The starting design is a 122-residue nanobody modelled against a dodecin domain-containing protein from Gammaproteobacteria.

Target sequence: MNCIYDPRGERIAMTVSSVSTLTASSPESWQDALVRGVARARKTLRGIHRVEVIAERALVERGEIKNYEVELKIIFSLDD

Starting design: QVQLQESGGGLVQPGGSLTLSCAASGYTFSEYQMGWFRQAPGKENEGVAAIDESGDYITYADSVKGRFTISRDNAKDTVYLRMNSLKPEDTAIYYCASWKVDIDEGRITYYWGQGTQVTVSS

Numbering is sequential along each chain, with no antibody scheme. The binder's Q33 (CDR1) and its CDR2 lie along the target strand around S17–V19. CDR3 reaches across target S20 and L22 to the helix bearing R40, A41 and T44, where binder D104 forms a salt bridge with R40. Framework residues, including F37, Q39, N45 and W112, meet the target's N-terminal stretch.

All structures and binding effects here are model predictions, and experiments might show otherwise. Each design mutates the parent, meaning the best binder so far.

In terms of binding the target, A50K + D52G presumably makes the binder far inferior to the parent. These CDR2 positions originally rest against target V16 and V19, respectively, and the mutant cannot be placed reliably. A long, charged lysine may fit poorly beside valine, while glycine gives up a side chain, but the two effects cannot be separated.

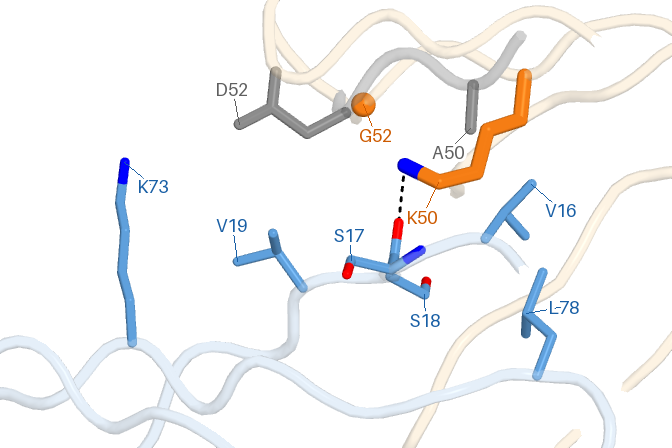
A50K + D52G near target V16, S17, S18 and V19, with old side chains in gray, new ones in orange and target residues in blue. In every panel, a dashed line is a polar contact in that particular model; the description keeps to bonds found in a majority of the models.

For W99S + I103Y, in CDR3, predicted affinity stays about level with the parent, which is kept. W99 touches target I4 and L78 and hydrogen-bonds to S18, whereas serine only grazes the surface. Y103 keeps isoleucine's contacts with target S20, L22, A41 and L45, and hydrogen-bonds to S20 in place of the backbone bond to T44. The pose shifts, costing binder Q33 its hydrogen bonds but giving Y57 new partners, so gains may offset losses.

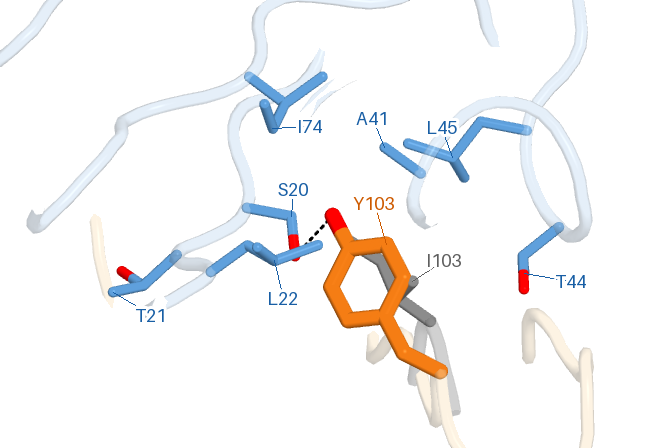
I103Y among target S20, L22, A41, T44 and L45.

Once Y57M + I108L is made, the modelled interaction is roughly preserved, and the parent stays. Methionine in CDR2 covers the same target V19 and I75 as tyrosine, while leucine in CDR3 keeps target N2 and adds I4. Both supply nonpolar surface much like what they replace, which may explain the similar result.

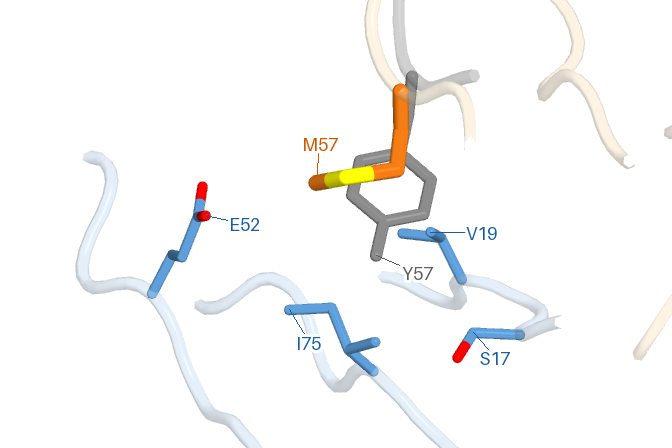
Y57M beside target S17, V19 and I75.

Following Y57F + T59S, the complex shows improved predicted binding, and this design becomes the parent. Without the hydroxyl, the ring at 57 keeps target V19 and I75 and also lies against S17 and S18. S59 retains threonine's hydrogen bond to the target S17 backbone and adds contact with V16 and S17. The pose shifts, bringing binder I108 onto target L45 and shedding some framework contacts with the N-terminal stretch. Together, the trimmed side chains may let CDR2 sit closer to the strand.

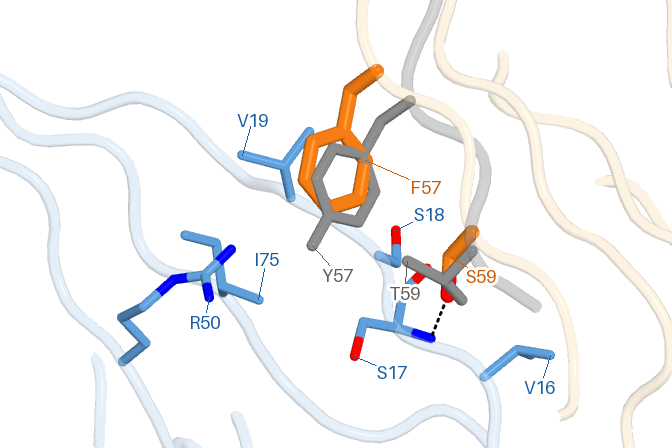
Y57F + T59S along target V16, S17, S18, V19 and I75.

A50G + G106V presumably leaves the binder inferior to the parent at engaging the target. A50 by now only brushes target V16, S17 and L78, and glycine brushes V16 alone. In CDR3, valine reaches target K43 and T44, where glycine merely skims T44. The pose moves and binder I108 loses target L45, although the framework regains some contacts. Added flexibility at 50 or a branched residue at 106 could be responsible.

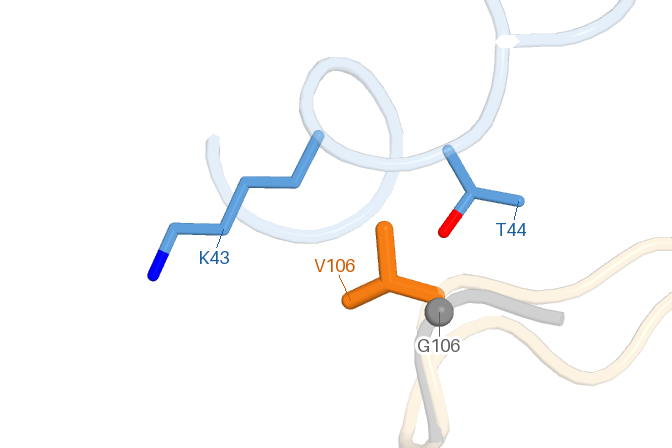
G106V next to target K43 and T44, with the old binder laid onto the new pose.

With S59F + D102P, predicted affinity falls far below the parent's, and no dependable complex emerges. Phenylalanine cannot make the serine hydroxyl's hydrogen bond to the target S17 backbone, and it may crowd the strand. D102 has only slight contact with target T44, but proline could distort the CDR3 backbone just ahead of I103.

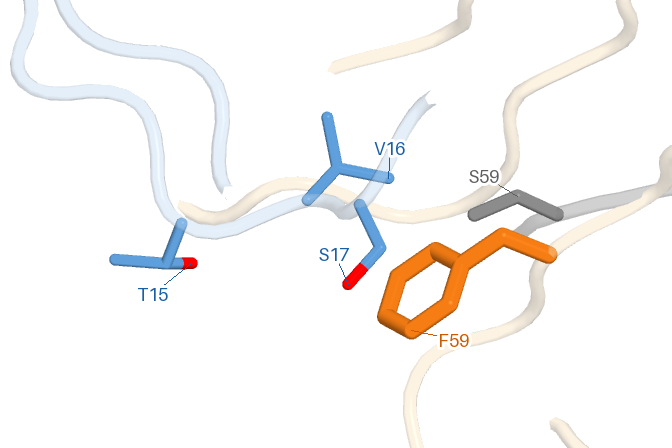
S59F near target T15, V16 and S17.

Once I108L is made alone, the interaction is predicted to be about as strong as in the parent, which remains in place. Isoleucine lies against target T44 and L45, while leucine meets N2 and C3 in a shifted pose. Binder V101 loses target S20 as several framework contacts return. Position 108 seems able to use either neighborhood with little net effect.

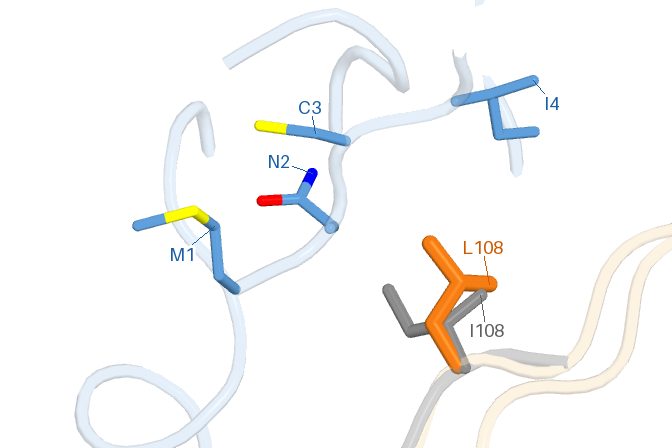
I108L by target M1, N2, C3 and I4, with the old binder laid onto the new pose.

Following V101P + R107Y, the complex shows severely impaired predicted binding, and its arrangement is uncertain. In the parent, V101 sits against target S20 and L45, while R107 scarcely reaches T44. Proline restricts the backbone and removes its amide hydrogen, which could unsettle CDR3, though the tyrosine may also contribute.

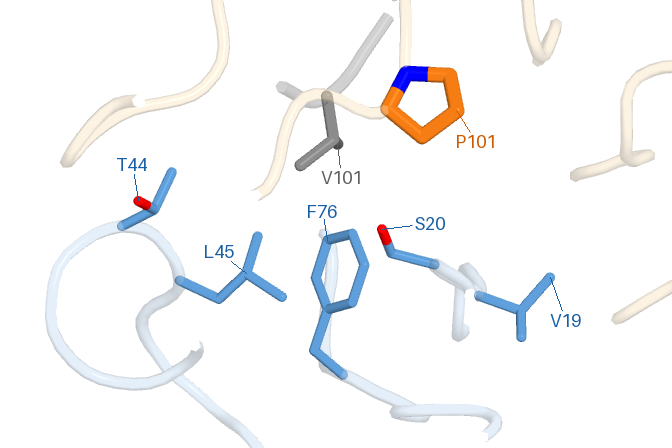
V101P near target S20, T44, L45 and F76, with the variant laid onto the parent's pose.

As a binder of the target, D56E + Y110V is presumably superior to the parent, and it is carried forward. Neither position, in CDR2 and CDR3 respectively, touches the target consistently before or after. Binder I103 picks up target L45 as I108 lets go of it. The contacts do not explain the gain.

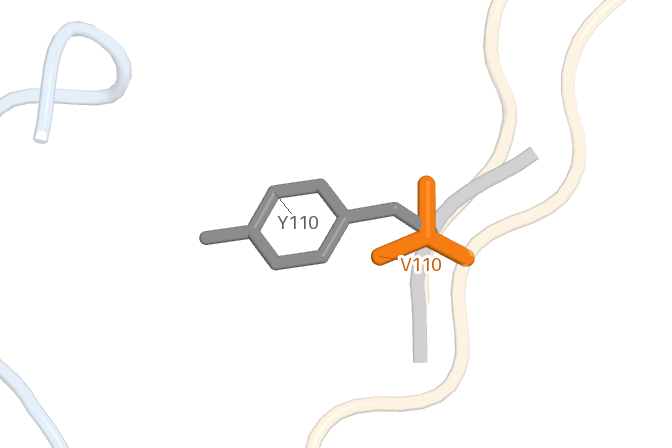
Y110V, with no target residue close enough to be drawn.

For W99H + I108L, predicted affinity is greatly diminished relative to the parent. Histidine keeps the hydrogen bond to target S18 but loses tryptophan's broader contact with S18 and L78, and binder F37 also leaves L78. Leucine at 108 trades target T44 for N2. Since I108L alone was neutral in an earlier parent, suspicion falls on the histidine and the uncovered L78. However, serine at 99 was tolerated alongside I103Y, so the need for a large ring appears to depend on context.

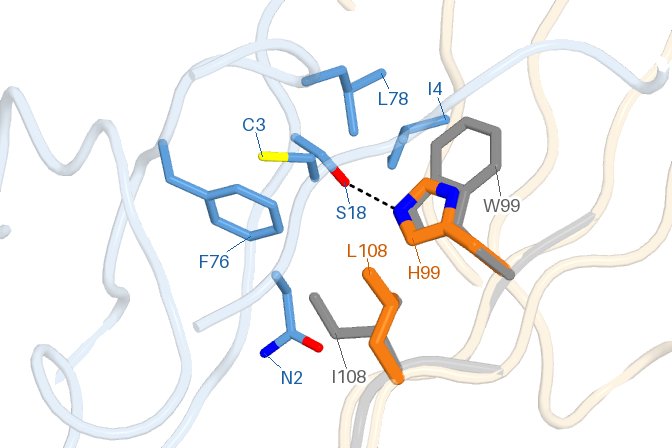
W99H + I108L near target N2, I4, S18, F76 and L78, with the old binder laid onto the new pose.

Once S59A + V101S is made, the modelled interaction is badly undermined, with no trustworthy placement of the binder. Alanine lacks the hydroxyl that bonds to the target S17 backbone, and serine puts a small polar group where valine meets target S20 and L45. Either loss could matter, and together they affect both CDR2 and CDR3.

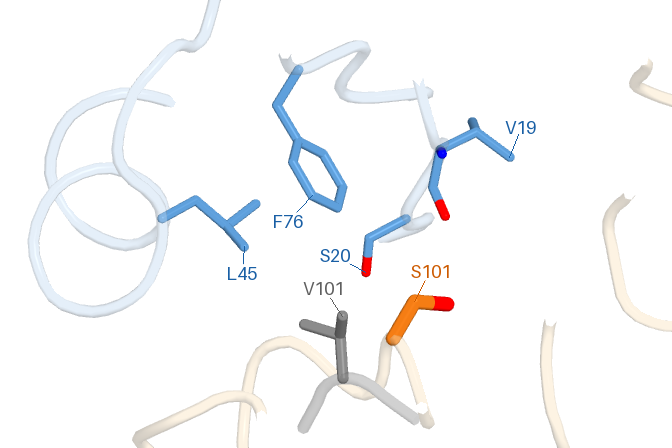
V101S near target V19, S20, L45 and F76, with the variant laid onto the parent's pose.

Following Q33S, the complex is expected to bind better, and this design takes over as parent. Glutamine hydrogen-bonds to target S18 and the V19 backbone, whereas serine hardly reaches either. Meanwhile, binder D52 settles against target V19. The shorter CDR1 side chain may leave more room for CDR2, and the two lost hydrogen bonds apparently contributed less than their geometry suggested.

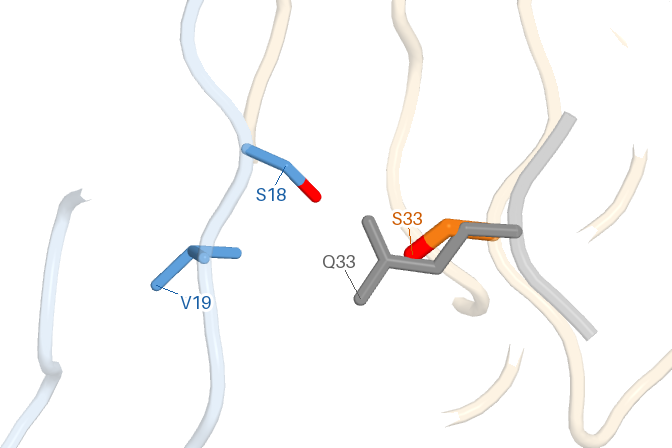
Q33S facing target S18 and V19.

A50F + D52I presumably makes the binder far inferior to the parent in binding the target, and it yields no reliable complex. A50 lies just within reach of target V16, S17 and L78, and D52 rests on V19. Hydrophobic replacements might seem suited to these largely nonpolar neighbors, but there may be too little space, particularly for a phenyl ring.

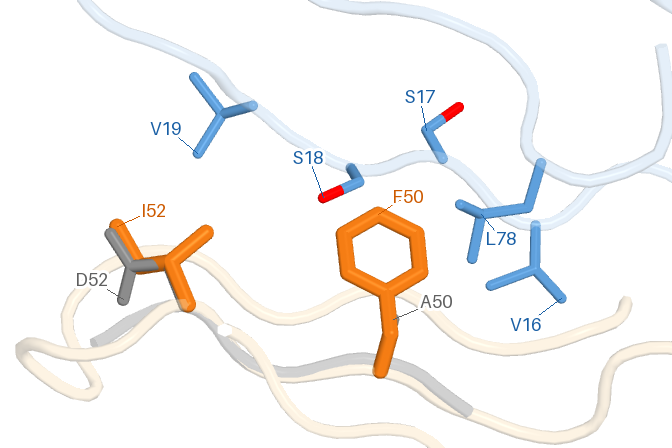
A50F + D52I near target V16, S17, V19 and L78, with the variant laid onto the parent's pose.

With F57L + S59N, predicted affinity drops sharply from the parent's. Phenylalanine spans target S17, S18, V19 and I75, while leucine reaches only V19. Asparagine preserves the hydrogen bond to the target S17 backbone and also touches V16. Elsewhere, binder F37 swaps target L78 for M14, and I108 swaps T44 for N2. Reduced coverage at 57 is a plausible cause, although the larger residue at 59 is not ruled out.

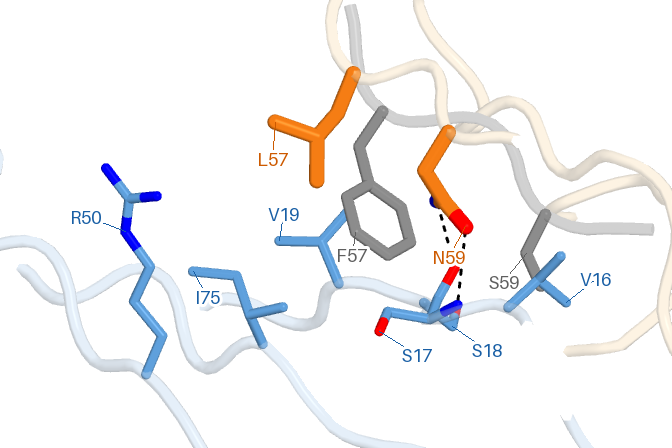
F57L + S59N along target V16, S17, S18, V19 and I75.

Once D102Q + G106R is made, the interaction is predicted to strengthen, making this the new parent. Glutamine, like aspartate, only skims target T44. Arginine lies against target K43, which glycine does not reach, while binder I103 loses target L45. Arginine and lysine are both positive, so their contact presumably involves their hydrocarbon segments. The gain could come from that contact, from removing the charge at 102, or from both.

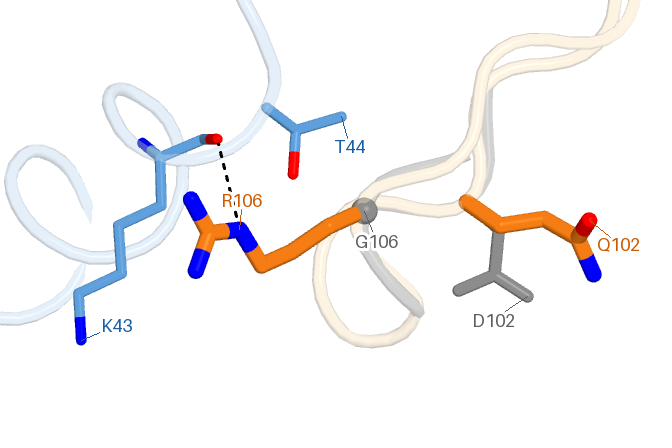
D102Q + G106R beside target K43 and T44.

Following F57S + R106G, the complex shows weaker predicted binding than the parent. Of the ring's partners, serine keeps only target V19, and glycine gives up target K43 for a faint touch on T44. Shrinking both side chains removes surface from the strand and the helix at once, which probably accounts for the decline.

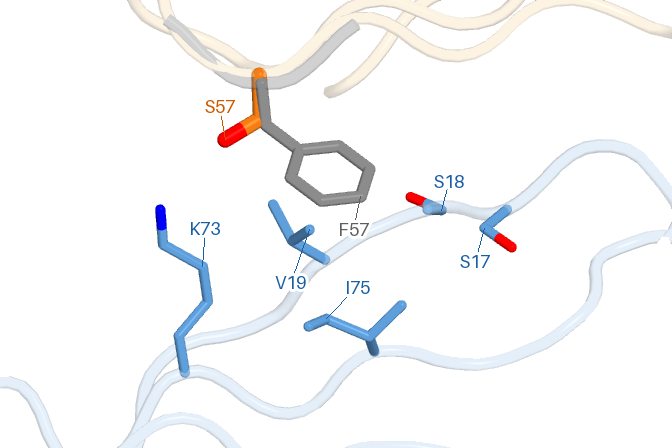
F57S near target S17, S18, V19 and I75.

In binding the target, F57M + R106Y is presumably inferior to the parent. Methionine holds target V19 and I75 but misses S17 and S18. Tyrosine keeps the contact with target K43, while binder I108 loses T44. Methionine roughly matched tyrosine at 57 earlier, and both lack phenylalanine's extra strand contacts, which may explain this result, though the change at 106 could share in it.

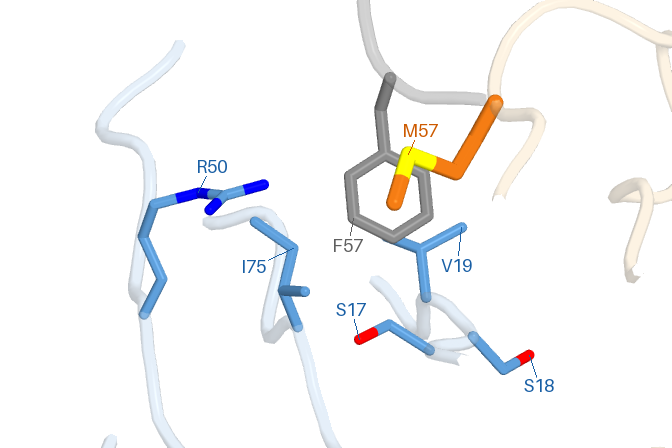
F57M beside target S17, S18, V19 and I75.

The best design overall carries Q33S + D56E + Y57F + T59S + D102Q + G106R + Y110V. Its predicted binding is far better than that of the starting design, and its interface is modelled with confidence.

Final design: QVQLQESGGGLVQPGGSLTLSCAASGYTFSEYSMGWFRQAPGKENEGVAAIDESGEFISYADSVKGRFTISRDNAKDTVYLRMNSLKPEDTAIYYCASWKVQIDERRITVYWGQGTQVTVSS

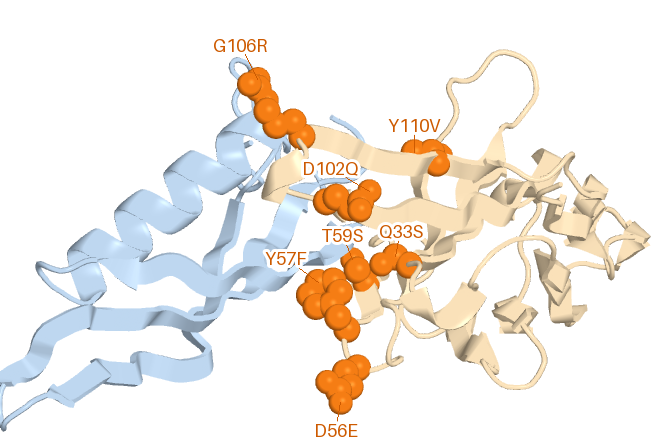
The whole final complex, with the target in pale blue, the binder in pale orange and side chains that differ from the start as orange spheres.

The predictions favor a binder that covers both the target's S17–S20 strand and its R40–T44 helix; the starting contacts with the N-terminal stretch drop out of the final interface. Along the strand, they favor phenylalanine at binder position 57, spread over target S17–V19 and I75, and a small hydrogen-bonding residue at 59 for the S17 backbone. Serine is preferred to glutamine at 33, while alanine stays at 50 and aspartate at 52, against target V19. Binder W99 bonds to target S18 and shares the nonpolar L78 with F37.

Toward the helix, the favored design has hydrophobic residues at 101, against target S20 and L45, and at 103, against L22 and A41, with its backbone bonded to T44. An acid at 104, never varied, pairs with target R40, and a long arginine at 106 lies along K43. Position 108 accepts isoleucine or leucine in the one direct comparison.

The predictions argue against bulk at 50, replacing the ring at 57 with a smaller side chain, nonpolar residues at 59, histidine at 99, serine at 101, and proline at 101 or 102. Each of these warnings comes from paired mutations, so it is less certain for a single position than for the pair.